# Substitutions in an antibody Fv against ester cyclase

The target is ester cyclase from Pseudomonadota: MSTAELATRLQTERQAVETLYRAFSENNPDLVDSVLAADWDDIPLAPGQGQGPEGIKPIIRSLADAFPDVRIVIHDMVQAPGQVAVRAEITGTHLGELFGIAATGKQVSFRLHEFHALENGRVVTTWHMEDWFGLFLQLGQFPQA

The starting Fv, numbered sequentially along each chain: VH: QVQLVQSGAEVKKPGSSVKVSCKASGYNFERSLTHWVRQAPGQGLEWMGWILVIKGKLQYNEKFKGRVTITADKSTSTAYMELSSLRSEDTAVYYCARMDIIGSYWGQGTTVTVSS VL: DIQMTQSPSSLSASVGDRVTITCKASQNIGIKLAWYQQKPGKAPKSLISSYYGSQSGVPSRFSGSGSGTDFTLTISSLQPEDFATYFCQQQGDARKTFGQGTKVEIK

All structures and binding effects here are predictions, and experiments might show otherwise.

## Mutant 1

Problem: How do VH p.Ile54Val and p.Gly56Asp, both in CDR-H2, affect the starting design?

Solution: Predicted binding is stronger, and this mutant becomes the incumbent. VH residue 54 only grazes target Pro68 before and after, and residue 56 never makes steady contact. VH Lys57 gains packing against target Leu95, and VL Lys32 against target Gln138, so the benefit may be indirect.

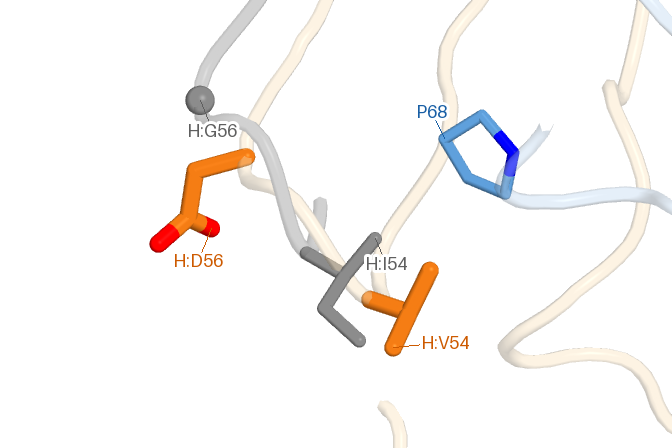
VH p.Ile54Val and p.Gly56Asp with target Pro68, showing old side chains in gray, new ones in orange and the target in blue. The close-ups each come from a single predicted structure, whose polar contacts are dashed; the discussion ignores those that don't recur across predictions.

## Mutant 2

Problem: What follows from VH p.Asp100Thr in CDR-H3 with VL p.Lys32Thr in CDR-L1?

Solution: The predicted effect is strongly negative. VH Asp100 brushes target Gln107, and VL Lys32 packs against and hydrogen-bonds to target Gln138, whereas neither threonine holds a contact. VL Tyr51 also loses a hydrogen bond to target Glu89. Removing either charged side chain could be responsible.

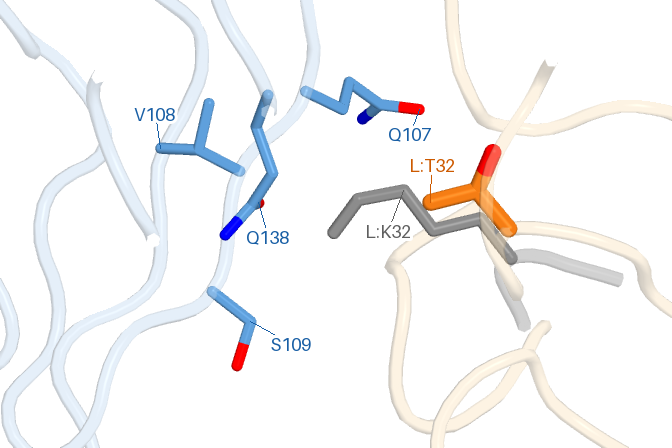
VL p.Lys32Thr with target Gln107, Val108, Ser109 and Gln138.

## Mutant 3

Problem: What does VH p.Arg31Asn do in CDR-H1?

Solution: Predicted binding is about the same, so arginine stays. Arginine rests against target Glu26 and hydrogen-bonds to the target's Pro68 backbone. Asparagine instead hydrogen-bonds to the target's Ser25 backbone and Arg71, apparently an even trade.

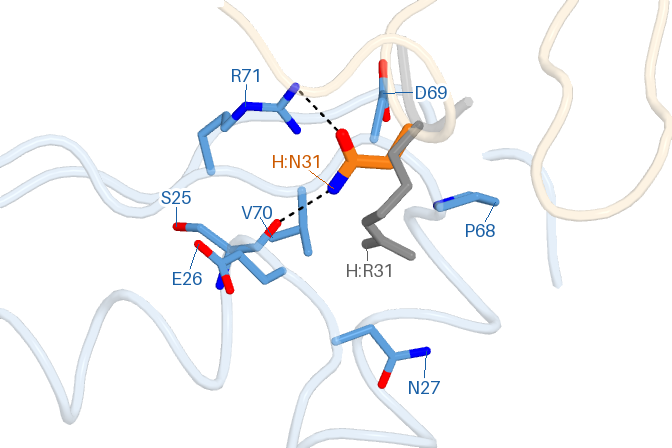
VH p.Arg31Asn with target Ser25, Glu26, Pro68 and Arg71.

## Mutant 4

Problem: How does VH p.Lys57Thr in CDR-H2 fare?

Solution: It scores about level with the incumbent and is not kept. Threonine gives up lysine's packing and hydrogen bond at target Leu95. Other contacts shift both ways, perhaps compensating overall: VH Ile102, for example, gains packing against target Arg71, while VH Leu33 loses it against target Asp69.

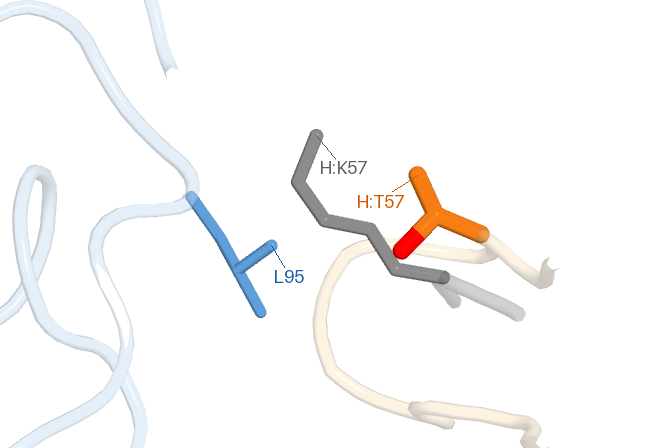
VH p.Lys57Thr with target Leu95.

## Mutant 5

Problem: What happens with VH p.Met99Leu and p.Ile101Leu in CDR-H3, plus VL p.Gly30Leu in CDR-L1?

Solution: The mutant is predicted to bind better, and all three leucines carry forward. VH Leu99 turns a glancing contact with target Gln107 into a hydrogen bond from its own backbone. VH Leu101 adds target Gln107 to isoleucine's partners, Val108 and Ser109. VL Leu30 reaches target Gln138, unlike glycine, and VL Lys32 gains a hydrogen bond to the target's Gln107 backbone. Fuller coverage of this region probably helps, though no single substitution can be credited.

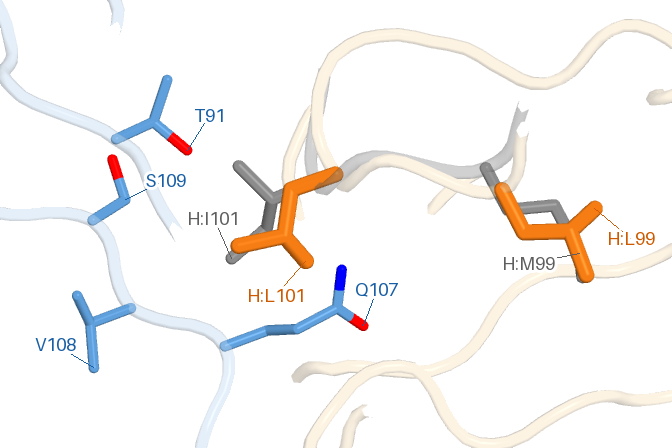
VH p.Met99Leu and p.Ile101Leu with target Gln107, Val108 and Ser109.

## Mutant 6

Problem: What is the effect of VH p.Asp100Arg in CDR-H3?

Solution: Predicted binding is far weaker. Aspartate forms a salt bridge with target Arg71, while the arginine mutant cannot be placed reliably on the target. Replacing attraction with repulsion is the likely cause.

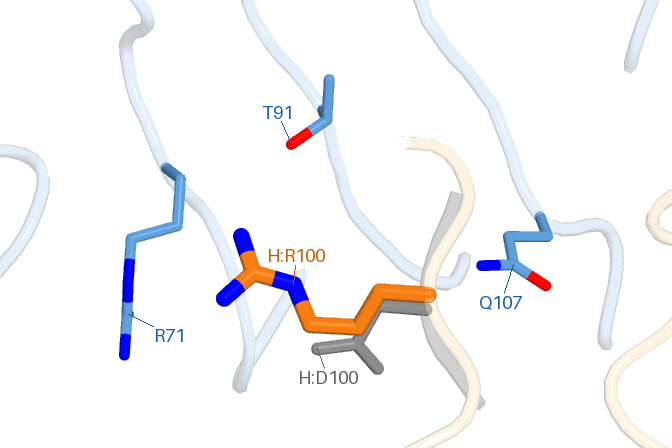
VH p.Asp100Arg with target Arg71, Thr91 and Gln107.

## Mutant 7

Problem: How does VH p.Val54Lys in CDR-H2 compare with the incumbent?

Solution: It scores below the incumbent. Valine now packs against target Pro68, whereas lysine finds no lasting partner. The proline ring probably suits a compact nonpolar neighbor better than a flexible, charged one.

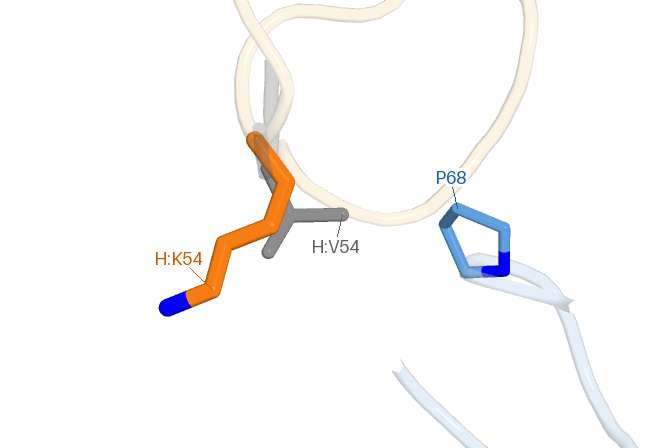
VH p.Val54Lys with target Pro68.

## Mutant 8

Problem: What comes of VH p.Lys55Ile, next along CDR-H2?

Solution: The predicted effect is positive, and isoleucine joins the incumbent. It keeps the packing against target Pro68 but gives up lysine's salt bridge to target Asp65. The hydrogen bond from VH Leu99 to target Gln107 also goes, as does the salt bridge from VL Asp93 to target Lys106. A more hydrophobic neighbor for the proline may outweigh these losses, but the contacts alone do not explain the gain.

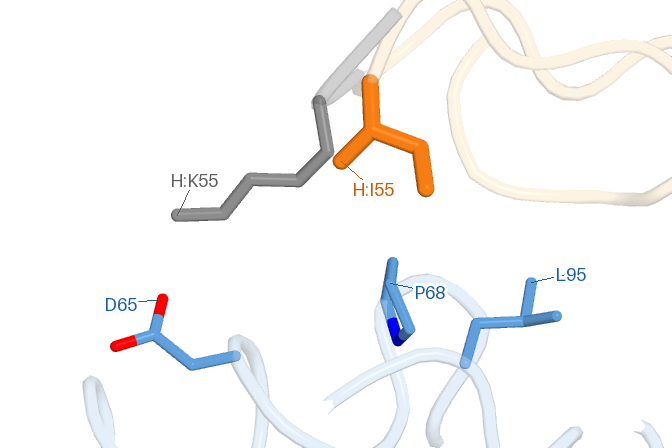
VH p.Lys55Ile with target Asp65, Pro68 and Leu95.

## Mutant 9

Problem: What results from VH p.Arg98Gln in CDR-H3 with VL p.Asp93Gly and p.Ala94Asn in CDR-L3?

Solution: Together they are predicted to weaken binding greatly. In the incumbent, VH Arg98 lies near the similarly charged target Arg71, VL Asp93 skims target residues 105–107, and VL Ala94 shares a backbone hydrogen bond with target Gly105. The mutant has no dependable modelled placement, so the cause is unclear, although an altered CDR-L3 backbone is plausible.

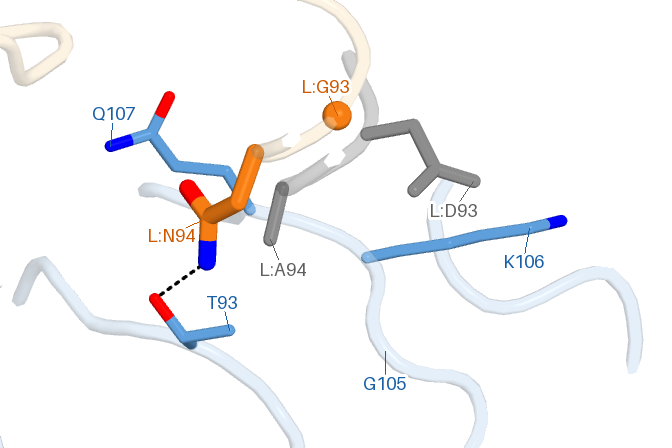
VL p.Asp93Gly and p.Ala94Asn with target Gly105, Lys106 and Gln107.

## Mutant 10

Problem: How do VH p.Leu99Phe in CDR-H3 and VL p.Asp93Leu in CDR-L3 fare together?

Solution: This mutant is predicted to bind worse. Both original residues touch the target only lightly, whereas the VH Phe99 backbone hydrogen-bonds to target Gln107 and VL Leu93 leans on target Lys106. These added contacts leave the decline unexplained.

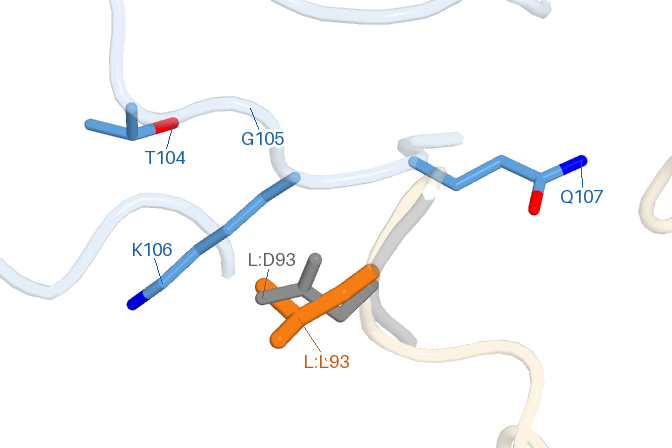
VL p.Asp93Leu with target Gly105, Lys106 and Gln107.

## Mutant 11

Problem: What happens with VH p.Leu33Met in CDR-H1, VH p.Lys57Trp in CDR-H2 and VL p.Lys96Pro in CDR-L3?

Solution: The combination scores far below the incumbent. VH residue 33 shifts from target Asp69 to Thr93, with VH Leu52 taking over the aspartate. VH Trp57 packs against target Leu95, which lysine only grazes here, but VH Trp50 loses that contact. VL Pro96, lacking a donor, cannot keep lysine's hydrogen bond to target Gln107. Any of these changes could contribute.

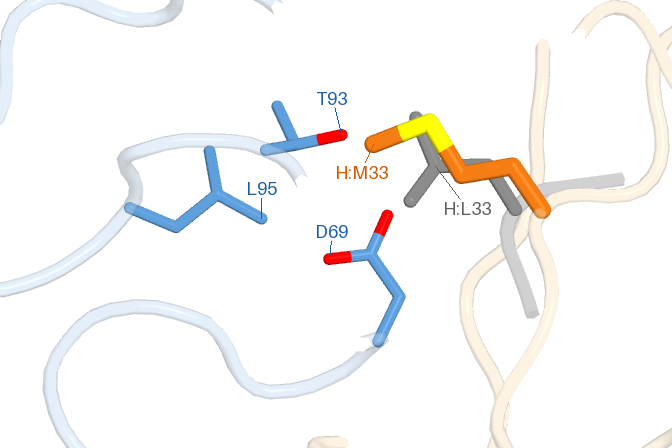
VH p.Leu33Met with target Asp69, Thr93 and Leu95.

## Mutant 12

Problem: What do VH p.Val54Ser in CDR-H2, VH p.Ser104Gly in CDR-H3 and VL p.Tyr52Ser in CDR-L2 do?

Solution: Their predicted effect is negative. VL Tyr52 packs against target Glu89 and hydrogen-bonds to it and target Ser109, all of which the short serine loses. VH Ser54 loosens the contact with target Pro68, and VH residue 104 has no steady contact either way. These losses probably outweigh gains elsewhere, such as VL Tyr51 settling against target Glu89.

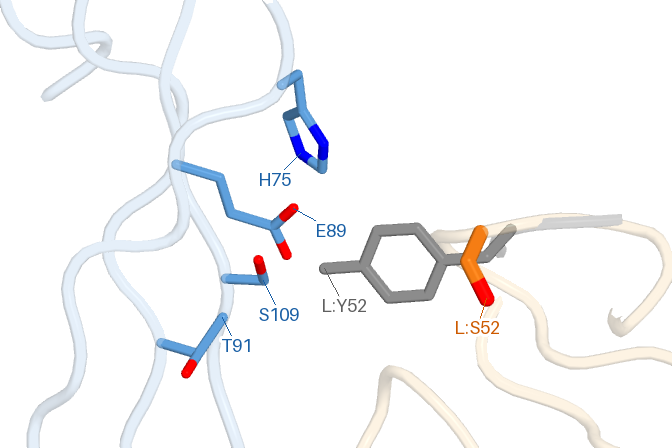
VL p.Tyr52Ser with target His75, Glu89 and Ser109.

## Mutant 13

Problem: What is the effect of VL p.Gly92Asp in CDR-L3?

Solution: It is predicted to strengthen binding and enters the incumbent. Aspartate preserves glycine's backbone-to-backbone hydrogen bond with target Gln107 and adds packing and a salt bridge with target Lys106. This charge pairing likely explains the gain, even though VL Lys32 lets go of target Gln138.

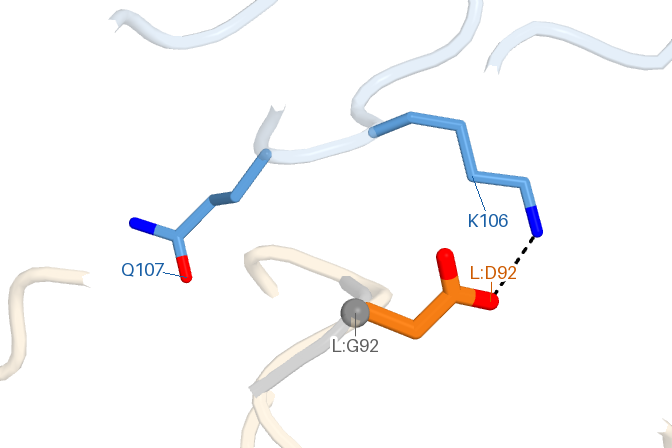
VL p.Gly92Asp with target Lys106 and Gln107.

## Mutant 14

Problem: How does VH p.Ile102His in CDR-H3 fare?

Solution: The predicted effect is roughly neutral, and isoleucine stays. It sits loosely beside target Arg71, Val73 and Glu89, while histidine packs against that valine to no evident advantage.

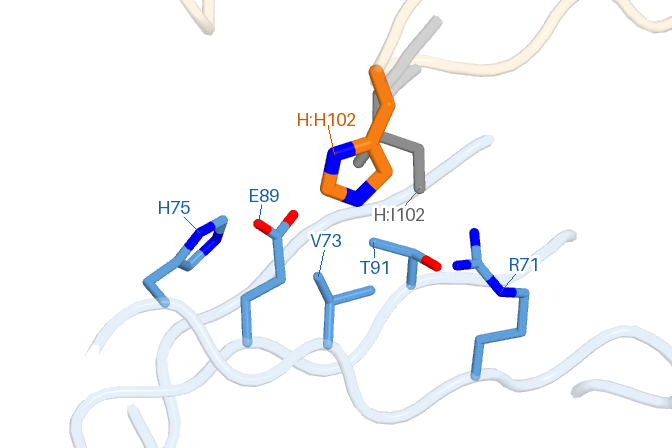
VH p.Ile102His with target Arg71, Val73 and Glu89.

## Mutant 15

Problem: What if VH p.Ile102His comes with VH p.Glu30Ala in CDR-H1 and VL p.Tyr51Ala in CDR-L2?

Solution: Predicted binding is essentially unchanged, and none is kept. VH Glu30 has no steady contact, VL Tyr51 only brushes target Glu89 and Ser109, and neither alanine engages the target. VH His102 packs against and hydrogen-bonds to target Glu89 as VL Tyr52 stops doing so, suggesting that one ring stands in for the other.

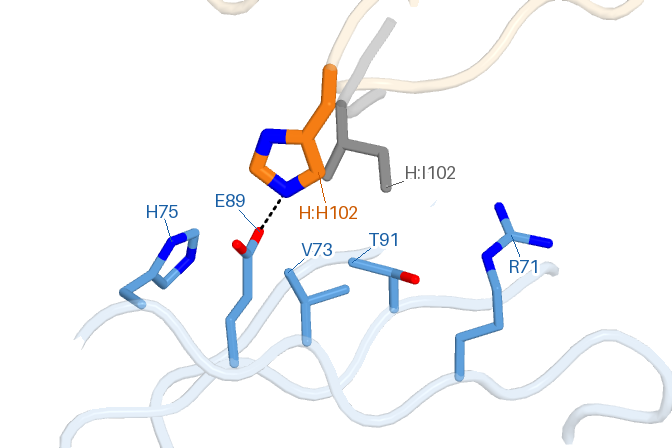
VH p.Ile102His with target Val73, His75 and Glu89.

## Mutant 16

Problem: What follows from VH p.Ile55Pro in CDR-H2, VL p.Tyr52Thr in CDR-L2 and VL p.Ala94Gly in CDR-L3?

Solution: Predicted binding is weaker. VH Pro55 still rests against target Pro68, and VL Gly94 keeps the backbone hydrogen bond to target Gly105. VL Thr52 loses tyrosine's packing and hydrogen bond with target Glu89, a plausible cause, though proline and glycine may also alter their loops.

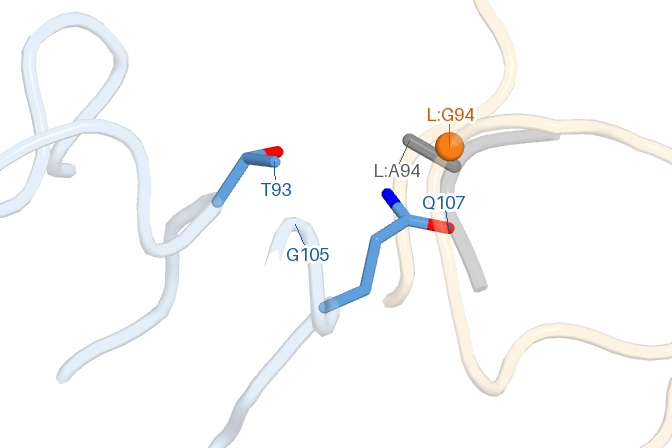
VL p.Ala94Gly with target Thr93, Gly105 and Gln107.

## What this target wants

Mutant 13 is the best overall and is predicted to bind far better than the start. It carries VH p.Ile54Val, p.Lys55Ile, p.Gly56Asp, p.Met99Leu and p.Ile101Leu, with VL p.Gly30Leu and p.Gly92Asp.

Its sequence: VH: QVQLVQSGAEVKKPGSSVKVSCKASGYNFERSLTHWVRQAPGQGLEWMGWILVVIDKLQYNEKFKGRVTITADKSTSTAYMELSSLRSEDTAVYYCARLDLIGSYWGQGTTVTVSS VL: DIQMTQSPSSLSASVGDRVTITCKASQNILIKLAWYQQKPGKAPKSLISSYYGSQSGVPSRFSGSGSGTDFTLTISSLQPEDFATYFCQQQDDARKTFGQGTKVEIK

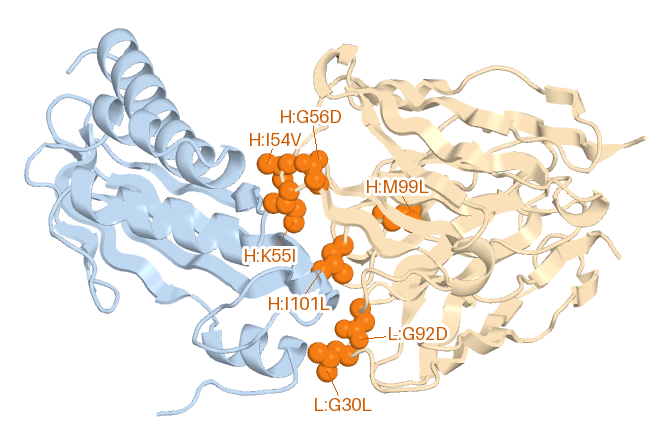
The final complex, with the target pale blue, the binder pale orange and side chains that differ from the start as orange spheres.

The predictions favor nonpolar side chains around target Pro68, supplied by VH Leu52, Val54 and Ile55, with VH Trp50 against target Leu95. They also favor acidic partners for basic target residues: VH Asp100 for Arg71 and VL Asp92 for Lys106.

Along target residues 105–109, the favored design combines backbone hydrogen bonds from VL Asp92 and Ala94, polar contacts from VL Lys32 and Lys96, and packing from VH Leu101. VL Leu30 covers target Gln138, and target Glu89 appears to suit a hydrogen-bonding ring such as VL Tyr52.

VH positions 31, 57 and 102 tolerate the single substitutions tried. The predictions disfavor positive charge at VH 54 or 100. Less certainly, since the evidence comes from combined substitutions, they also disfavor shortening VL Tyr52 or Lys32 and changing VL Asp93, Ala94 or Lys96.